The target is a DUF2147 domain-containing protein from Alphaproteobacteria.

Target sequence: MRALLLAAFVFGLPSISHAQSSPLGLWLAESGKAAVEITECGAAGLCGKIAWLKEPLDESGKPRLDKNNPAAELKSQKLCGLLMVGNFKPAGKPNEWDGGFIYNPEDGKTYSSEMELKSPDVLGVRGYVGIPLFGKSQTWTRLPNEHQRCKV

Starting binder: DEEEEDYSVEEEMKYMLKLMKDLLDDLLKDSGGEENELELQMLMYYLQLFANFEDEIKDKGGDDEETKEELQRFMRMMPEMMENRLRQRKKKKQ

Predicted complex (target, then binder):
Amino acid sequence: MRALLLAAFVFGLPSISHAQSSPLGLWLAESGKAAVEITECGAAGLCGKIAWLKEPLDESGKPRLDKNNPAAELKSQKLCGLLMVGNFKPAGKPNEWDGGFIYNPEDGKTYSSEMELKSPDVLGVRGYVGIPLFGKSQTWTRLPNEHQRCKV
Amino acid sequence: DEEEEDYSVEEEMKYMLKLMKDLLDDLLKDSGGEENELELQMLMYYLQLFANFEDEIKDKGGDDEETKEELQRFMRMMPEMMENRLRQRKKKKQ
């Protein structure tokens, strides 16, 4: 029993886990200021909410809000828990998703977006307006599931 | 079940804008639940992308084959939850 388990444990290590398996999970955005948790959102495709902020409180000690949102009704949303990316669908190649959106709360603008899982822990996220040629790319880095998240 | 319509790019964009404004009005009146909030956010993001696409077409002149293909690609990228609402509106009154 235990000898067979040890032998299987030694022999049976193809890298089955981790192998370019999923864009799901917690990702640190390139700036290091926010982490986004990507999940399956049903009819909204793959989507991602801000799950951690380096500085979750403003200068007055209150939660940071989505103050630059162009919709007045949404300006009072907290940045913690805010939907930041969504609508990603498989792009017809493994490890690629397209058709998505990425919202930047710093400028209040929404961009078309594509994602590529470059390795198990490295996610390329590209945002663009209209023509894909003029896009900008970011590199997001996987965080462990035990990483701290927004409290509220 | 979908009908192909042979509209100009400008006419299709006007039609899309009207549909999205109707969806927005429905969602704002329906003001319920967490699912409604996700759908509103997705629609607002799609509307912002549409506005960017509209500006790009005005700059280019708008009627070549590349622009038509981009519009079709944009329309196919519509969130599924919005497509579901549009189907429900069709079934109520044709």

Nothing here is measured: the structures are predicted, and every effect on binding is a computational judgment of the modelled interface.

The first mutant is M44->H + T67->L + M77->G. Binder M44 rests on target L74, T67 has no steady partner, and M77 meets target N87 and G99. Predicted affinity rises far above the starting binder's. The pose shifts: H44 keeps target L74, adds A71 and hydrogen-bonds to E73, L67 reaches target G130, and G77 lets go. Histidine plausibly suits this partly greasy, partly acidic patch, though credit cannot be divided. This becomes the parent sequence.

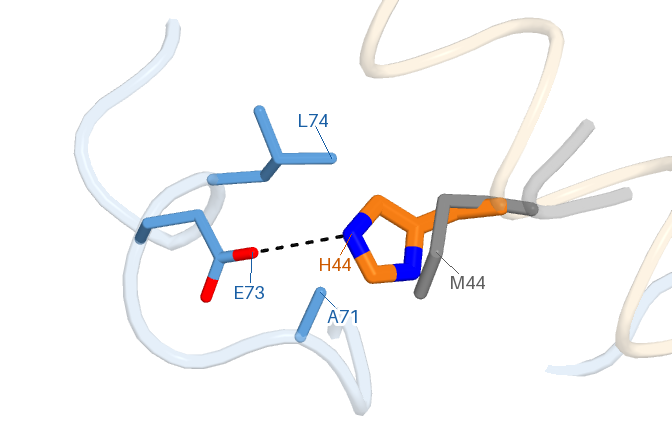
M44->H beside target A71, E73 and L74, with the old side chain gray, the new one orange and target residues blue. The close-ups each come from a single predicted structure, whose polar contacts are dashed; the text follows the consensus of the predictions, so the two can differ.

Next is L28->Q + F74->Y. Binder L28 lies against target E73, and the F74 backbone bonds to target N87. Modelled binding goes down sharply. Q28 hydrogen-bonds to target E73, while Y74 trades target N87 for bonds to G100 and S112. These new bonds may not repay the cost of taking polar groups out of water.

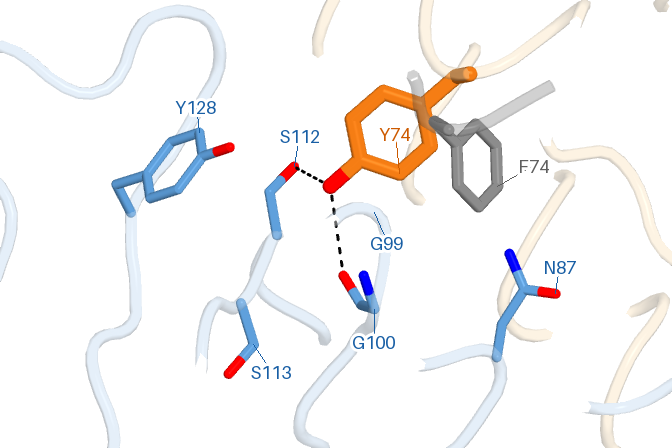
F74->Y with target N87, G99, G100 and S112.

In Q41->Y + Y45->K + L49->F, binder Q41 starts out bonded to target N69 and Q77, Y45 covers target L83, F101, Y103 and T110, and L49 sits on target F101, T110 and Y111. Adding these mutations should make binding much weaker. No reliable pose emerges. A charge against aromatic rings, flanked by bulkier residues, may disrupt the central helix's fit.

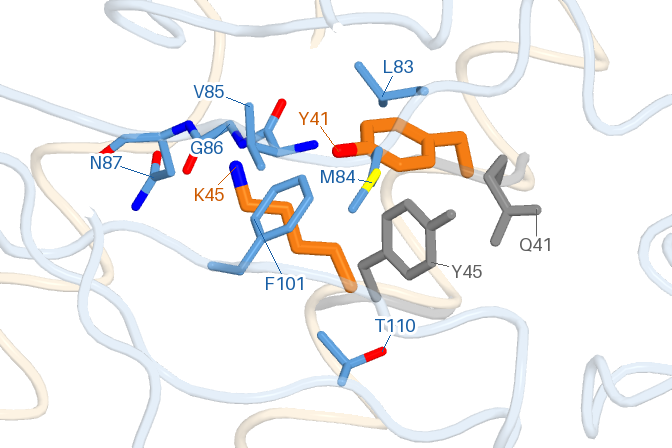
Y45->K and Q41->Y laid onto the earlier pose, near target L83, F101 and T110.

Q41->D + R76->K changes the binder amide bonded to target N69 and Q77, and an arginine whose backbone bonds to target K89. This mutant's affinity probably sinks far below the parent sequence's. D41 only leans on target L83, and K76 grazes target K89. Aspartate may be too short for glutamine's bonds, and its charge suits leucine poorly.

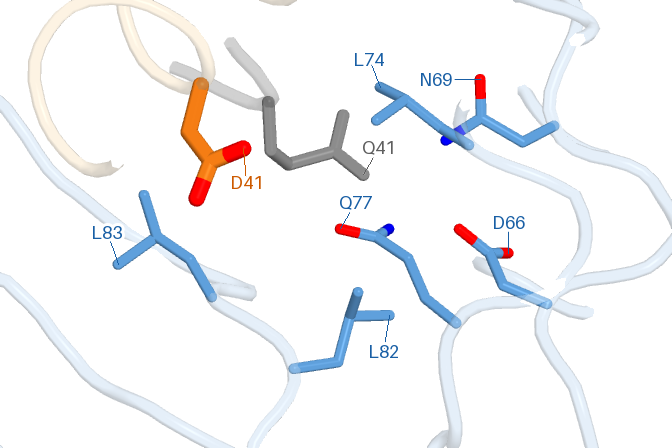
Q41->D with target N69, Q77 and L83.

Q41->M + E56->Y replaces the same amide, plus a binder glutamate lying on target V129 and G130. Predicted binding drops steeply. M41 contacts target L74, Q77 and L83 without hydrogen bonds, and Y56 keeps only target G130. Methionine has roughly glutamine's reach, so polarity may matter too.

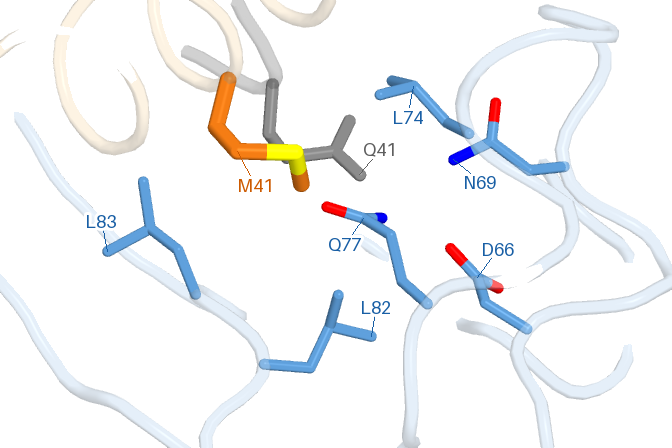
M41 replacing Q41 among target N69, L74, Q77 and L83.

Q41->Y + Y45->I + E56->F revisits the binder residues facing target N69 and Q77, the F101 patch, and V129, respectively. The combination should weaken binding greatly. Y41 bonds to the target L83 backbone, I45 stays on target F101, Y103 and T110, and F56 spreads over target G130, I131 and F134. The added hydrophobic contact apparently cannot offset losses that include the polar bonds of binder Q41 and Y45.

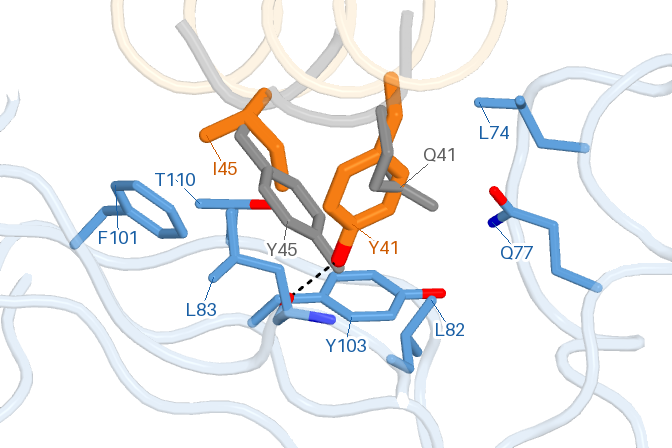
Q41->Y and Y45->I with target Q77, L83, F101 and Y103.

In E37->Y + L38->V + F74->I, binder E37 initially skims target Q77, L38 presses on target L83, and F74 has its backbone bond to target N87. Affinity probably falls well below that of the parent sequence. Y37 settles on target Q77, but V38 hardly reaches target L83 and I74 has no lasting contact. Both smaller, beta-branched residues may fit their helices and surroundings less well.

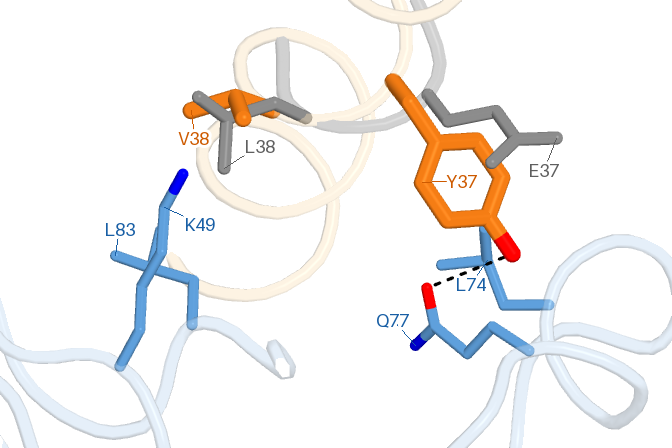
E37->Y and L38->V near target K49, Q77 and L83.

L49->E + E56->I + E70->I alters binder L49 on target F101, E56 on target V129 and G130, and E70, which bonds to target Y128 near the like-charged target E114. Computed binding goes down by a wide margin. E49 loses target F101, I56 keeps only target V129, and I70 moves to target G130 and I131. Charge beside an aromatic patch and the missing tyrosine bond are both plausible costs.

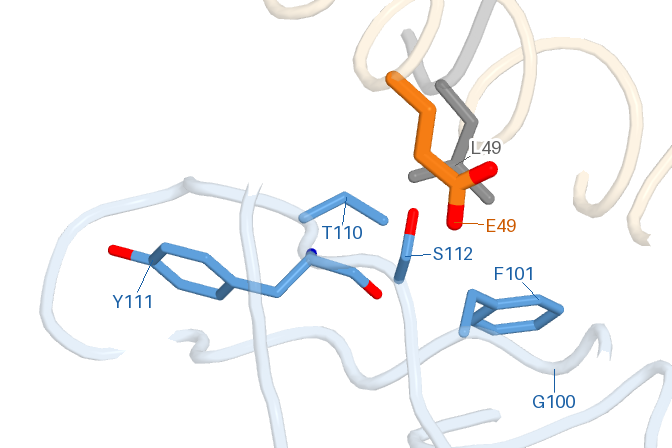
L49->E with target F101, T110 and Y111.

Q41->D + E70->D shortens the binder side chains bonded to target N69 and Q77, and to target Y128. This should make binding far weaker. D41 touches only target L83, and D70 only target I131. D70 keeps its charge yet loses its bond, suggesting that reach matters.

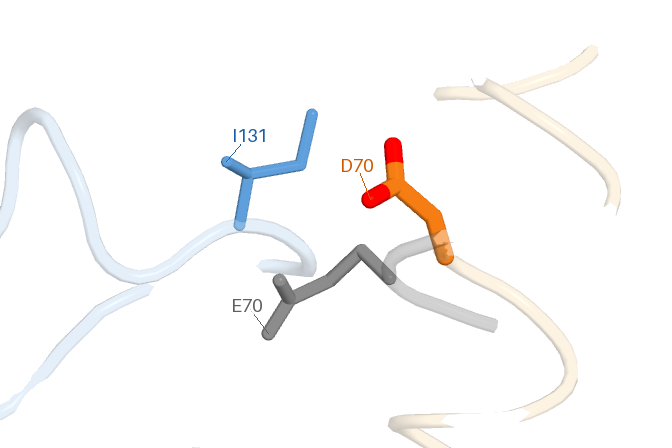
E70->D beside target I131, with the old binder laid onto the new pose.

In Y45->L + E66->W, binder Y45 starts on the target F101 patch, bonded to the L83 backbone, and E66 lies on target I131. The mutant's affinity probably ends up far below the parent sequence's. W66 stays on target I131, while L45 retains target L83, F101 and Y103 but loses T110 and the bond. Position 45 may need more than a greasy side chain.

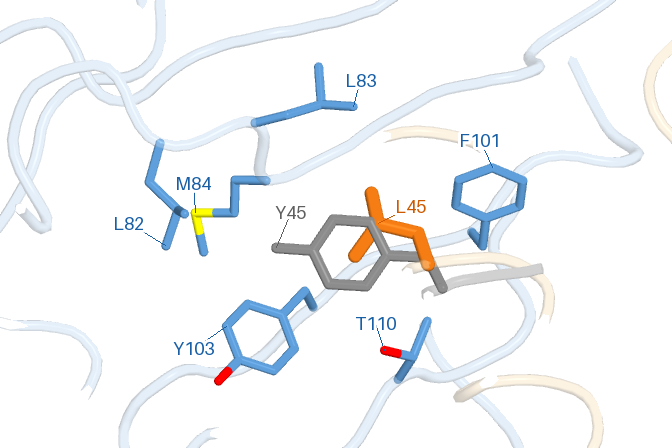
Y45->L with target L83, F101, Y103 and T110.

L28->K + E70->Y + F74->E changes the binder's partners for target E73, Y128 and N87, respectively. Predicted binding falls heavily. The complex has no dependable pose, so contacts cannot explain the result.

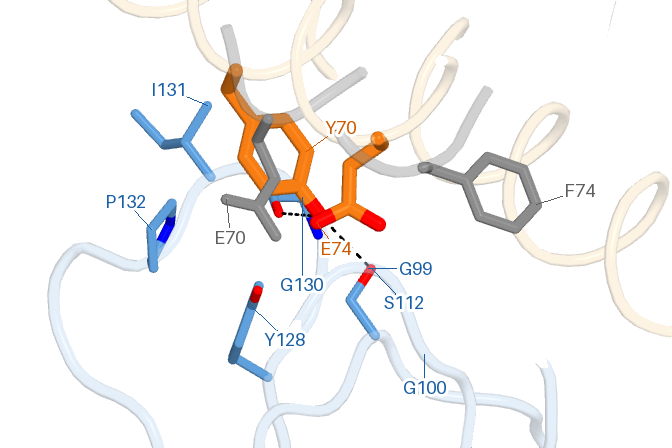
E70->Y and F74->E near target S112, Y128 and P132.

L38->Q + Q48->H + E70->I replaces binder L38 on target L83, Q48 bonded to target T110, and E70 bonded to target Y128. These mutations should loosen binding considerably. Q38 merely brushes target L83 and its neighbors, H48 turns to target N69 and P70, and I70 again meets target G130 and I131. Giving up several established contacts together is the likely cost.

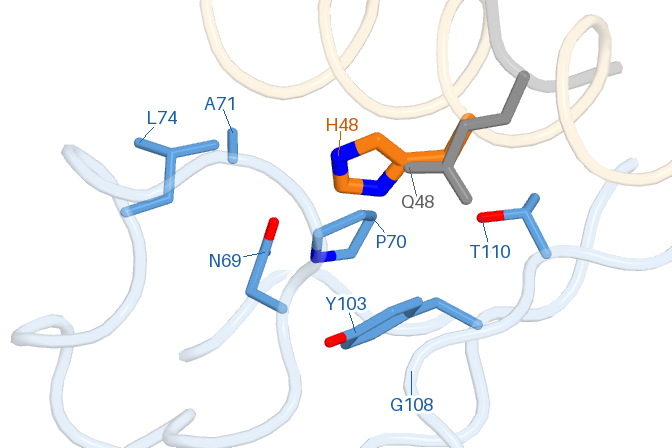
Q48->H with target N69, P70 and T110.

In Y45->H + R73->K, binder Y45 begins on target F101, Y103 and T110, bonded to the L83 backbone, and R73 grazes target D98 and G99. Affinity probably rises above that of the parent sequence. H45 keeps target F101, Y103 and T110 and bonds to T110, binder Q41 takes over the target L83 backbone, and K73 rests on target D98. Unlike lysine, isoleucine or leucine, histidine offers a flat, polar ring, which may suit this site, although K73 could contribute. This is the new parent sequence.

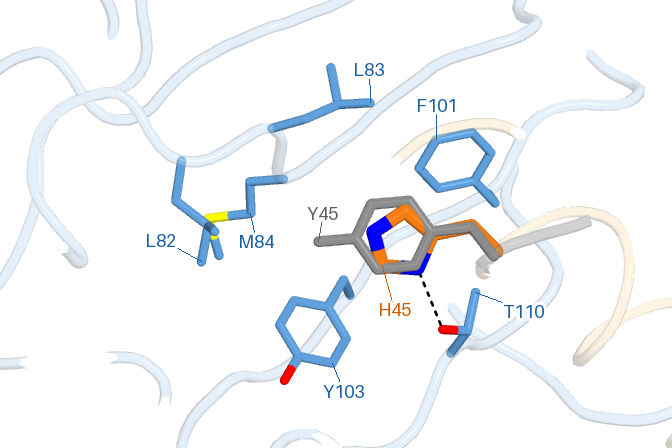
Y45->H with target L83, F101, Y103 and T110.

E37->Q + F53->Y changes binder E37, which has no steady partner, and F53, which skims target S112 and G130. Modelled binding goes down markedly. Q37 grazes target Q77, Y53 makes no stable contact, and binder Y46 leaves target N87. These modest changes do not readily explain so large a drop.

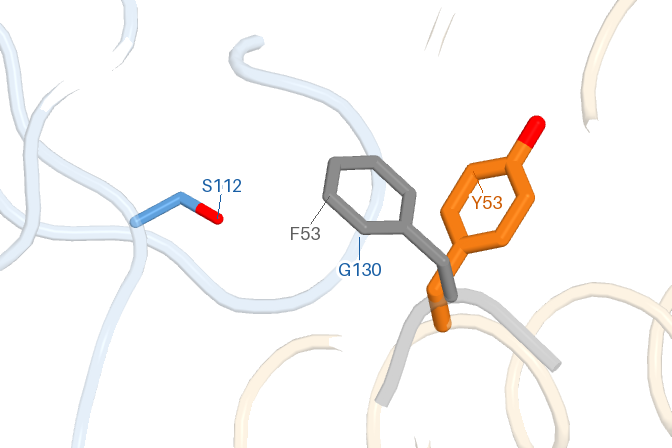
F53->Y beside target S112 and G130.

In L38->Q + L67->Q + M78->Q, the old binder leucines sit on target L83 and G130, and M78 brushes target N87. Adding the glutamines should make binding weaker. Q38 bonds to target K49, Q67 stays on target G130, and Q78 bonds to target N87. As with valine earlier, position 38 loses its hold on target L83, which exposed hydrogen bonds may not replace.

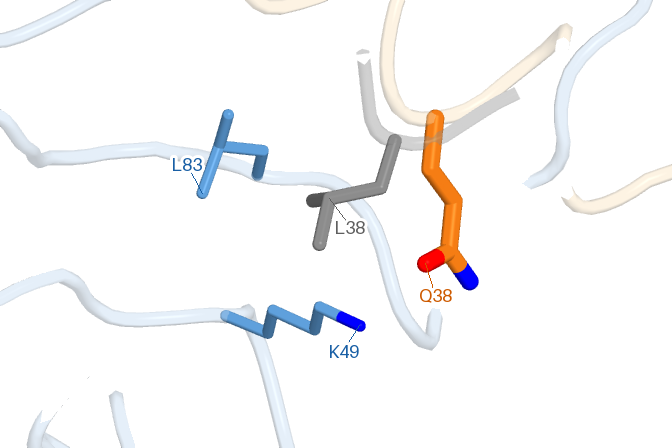
L38->Q with target K49 and L83.

Y46->F + N84->E alters binder Y46, which lies on target N87 and F101 and bonds to N87, and binder N84, which has no steady contact. Affinity probably stays level with the parent sequence's. F46 keeps both packing partners and E84 remains free, so the hydroxyl looks dispensable. Neither mutation is carried forward.

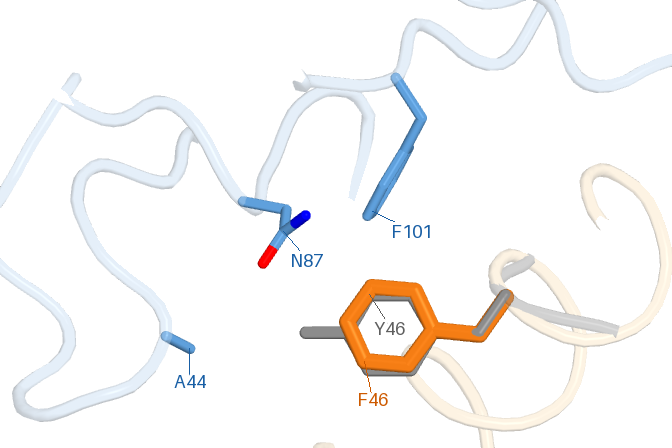
Y46->F with target A44, N87 and F101.

In L40->F + E70->R, binder L40 starts on target L74, and E70 on target Y128, I131 and P132, bonded to Y128. Predicted binding goes down. F40 adds target E73, but R70 disengages. As with isoleucine and aspartate, the missing bond to target Y128 may be responsible.

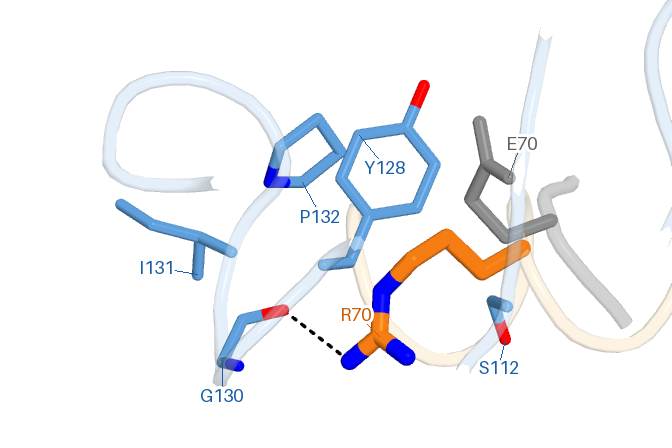
E70->R with target Y128, I131 and P132.

F53->Y + M78->Y replaces binder residues that lightly touch target S112 and G130, and target N87. The pair should weaken binding. Y53 now bonds to target S112 and rests on G130, Y78 grazes target N87 and K89, and binder M42 and M81 lose target C47 and A44, respectively. Both Y53 mutants fare worse, with or without the bond, so the contacts give no consistent reason.

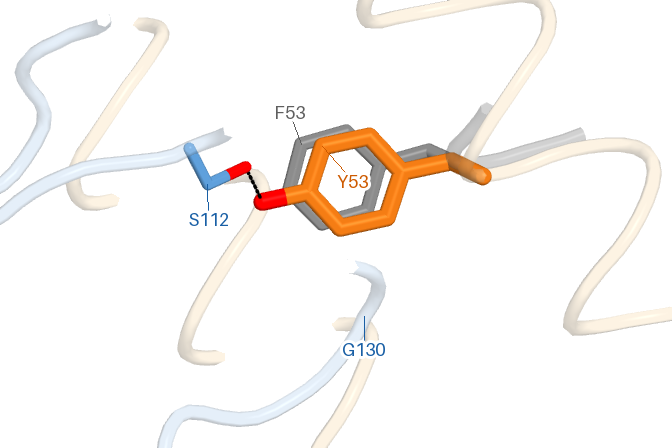
F53->Y with target S112 and G130.

The best design carries M44->H + Y45->H + T67->L + R73->K + M77->G. It is predicted to bind far better than the start, with a confidently modelled interface.

Final binder: DEEEEDYSVEEEMKYMLKLMKDLLDDLLKDSGGEENELELQMLHHYLQLFANFEDEIKDKGGDDEELKEELQKFMRGMPEMMENRLRQRKKKKQ

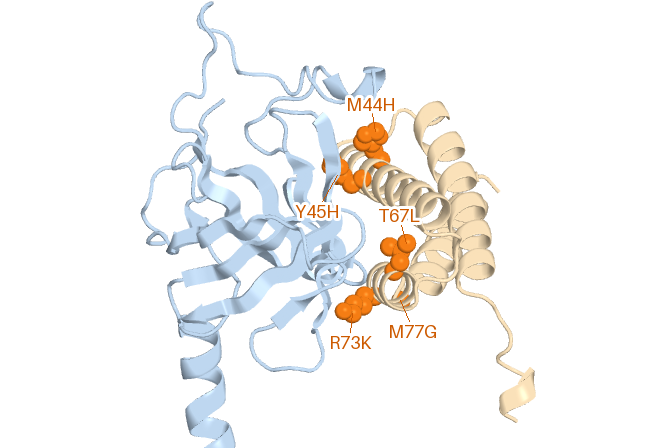
The final complex, with the target pale blue, the binder pale orange and side chains that differ from the start as orange spheres.

For this target, the predictions favor a central binder helix mixing hydrophobic and polar side chains, though no mutation is tested alone. They favor leucine at 38 against target L83, leucine at 49 against target F101 and Y111, and glutamine at 41 bonding to target Q77 and the L83 backbone. Histidine suits 44, beside target A71 and L74, and 45, on target F101, Y103 and T110. Either tyrosine or phenylalanine serves at 46.

Around that helix, the favored binder has glutamate at 56 on target V129 and G130, leucine at 67 on target G130, glutamate at 70 reaching target Y128, lysine at 73 by target D98, and phenylalanine at 53 and 74. The predictions argue against shortening binder Q41 or E70, putting charge or a purely aliphatic side chain at 45, making 38 or 49 polar, and trading established hydrogen bonds for hydrophobic bulk.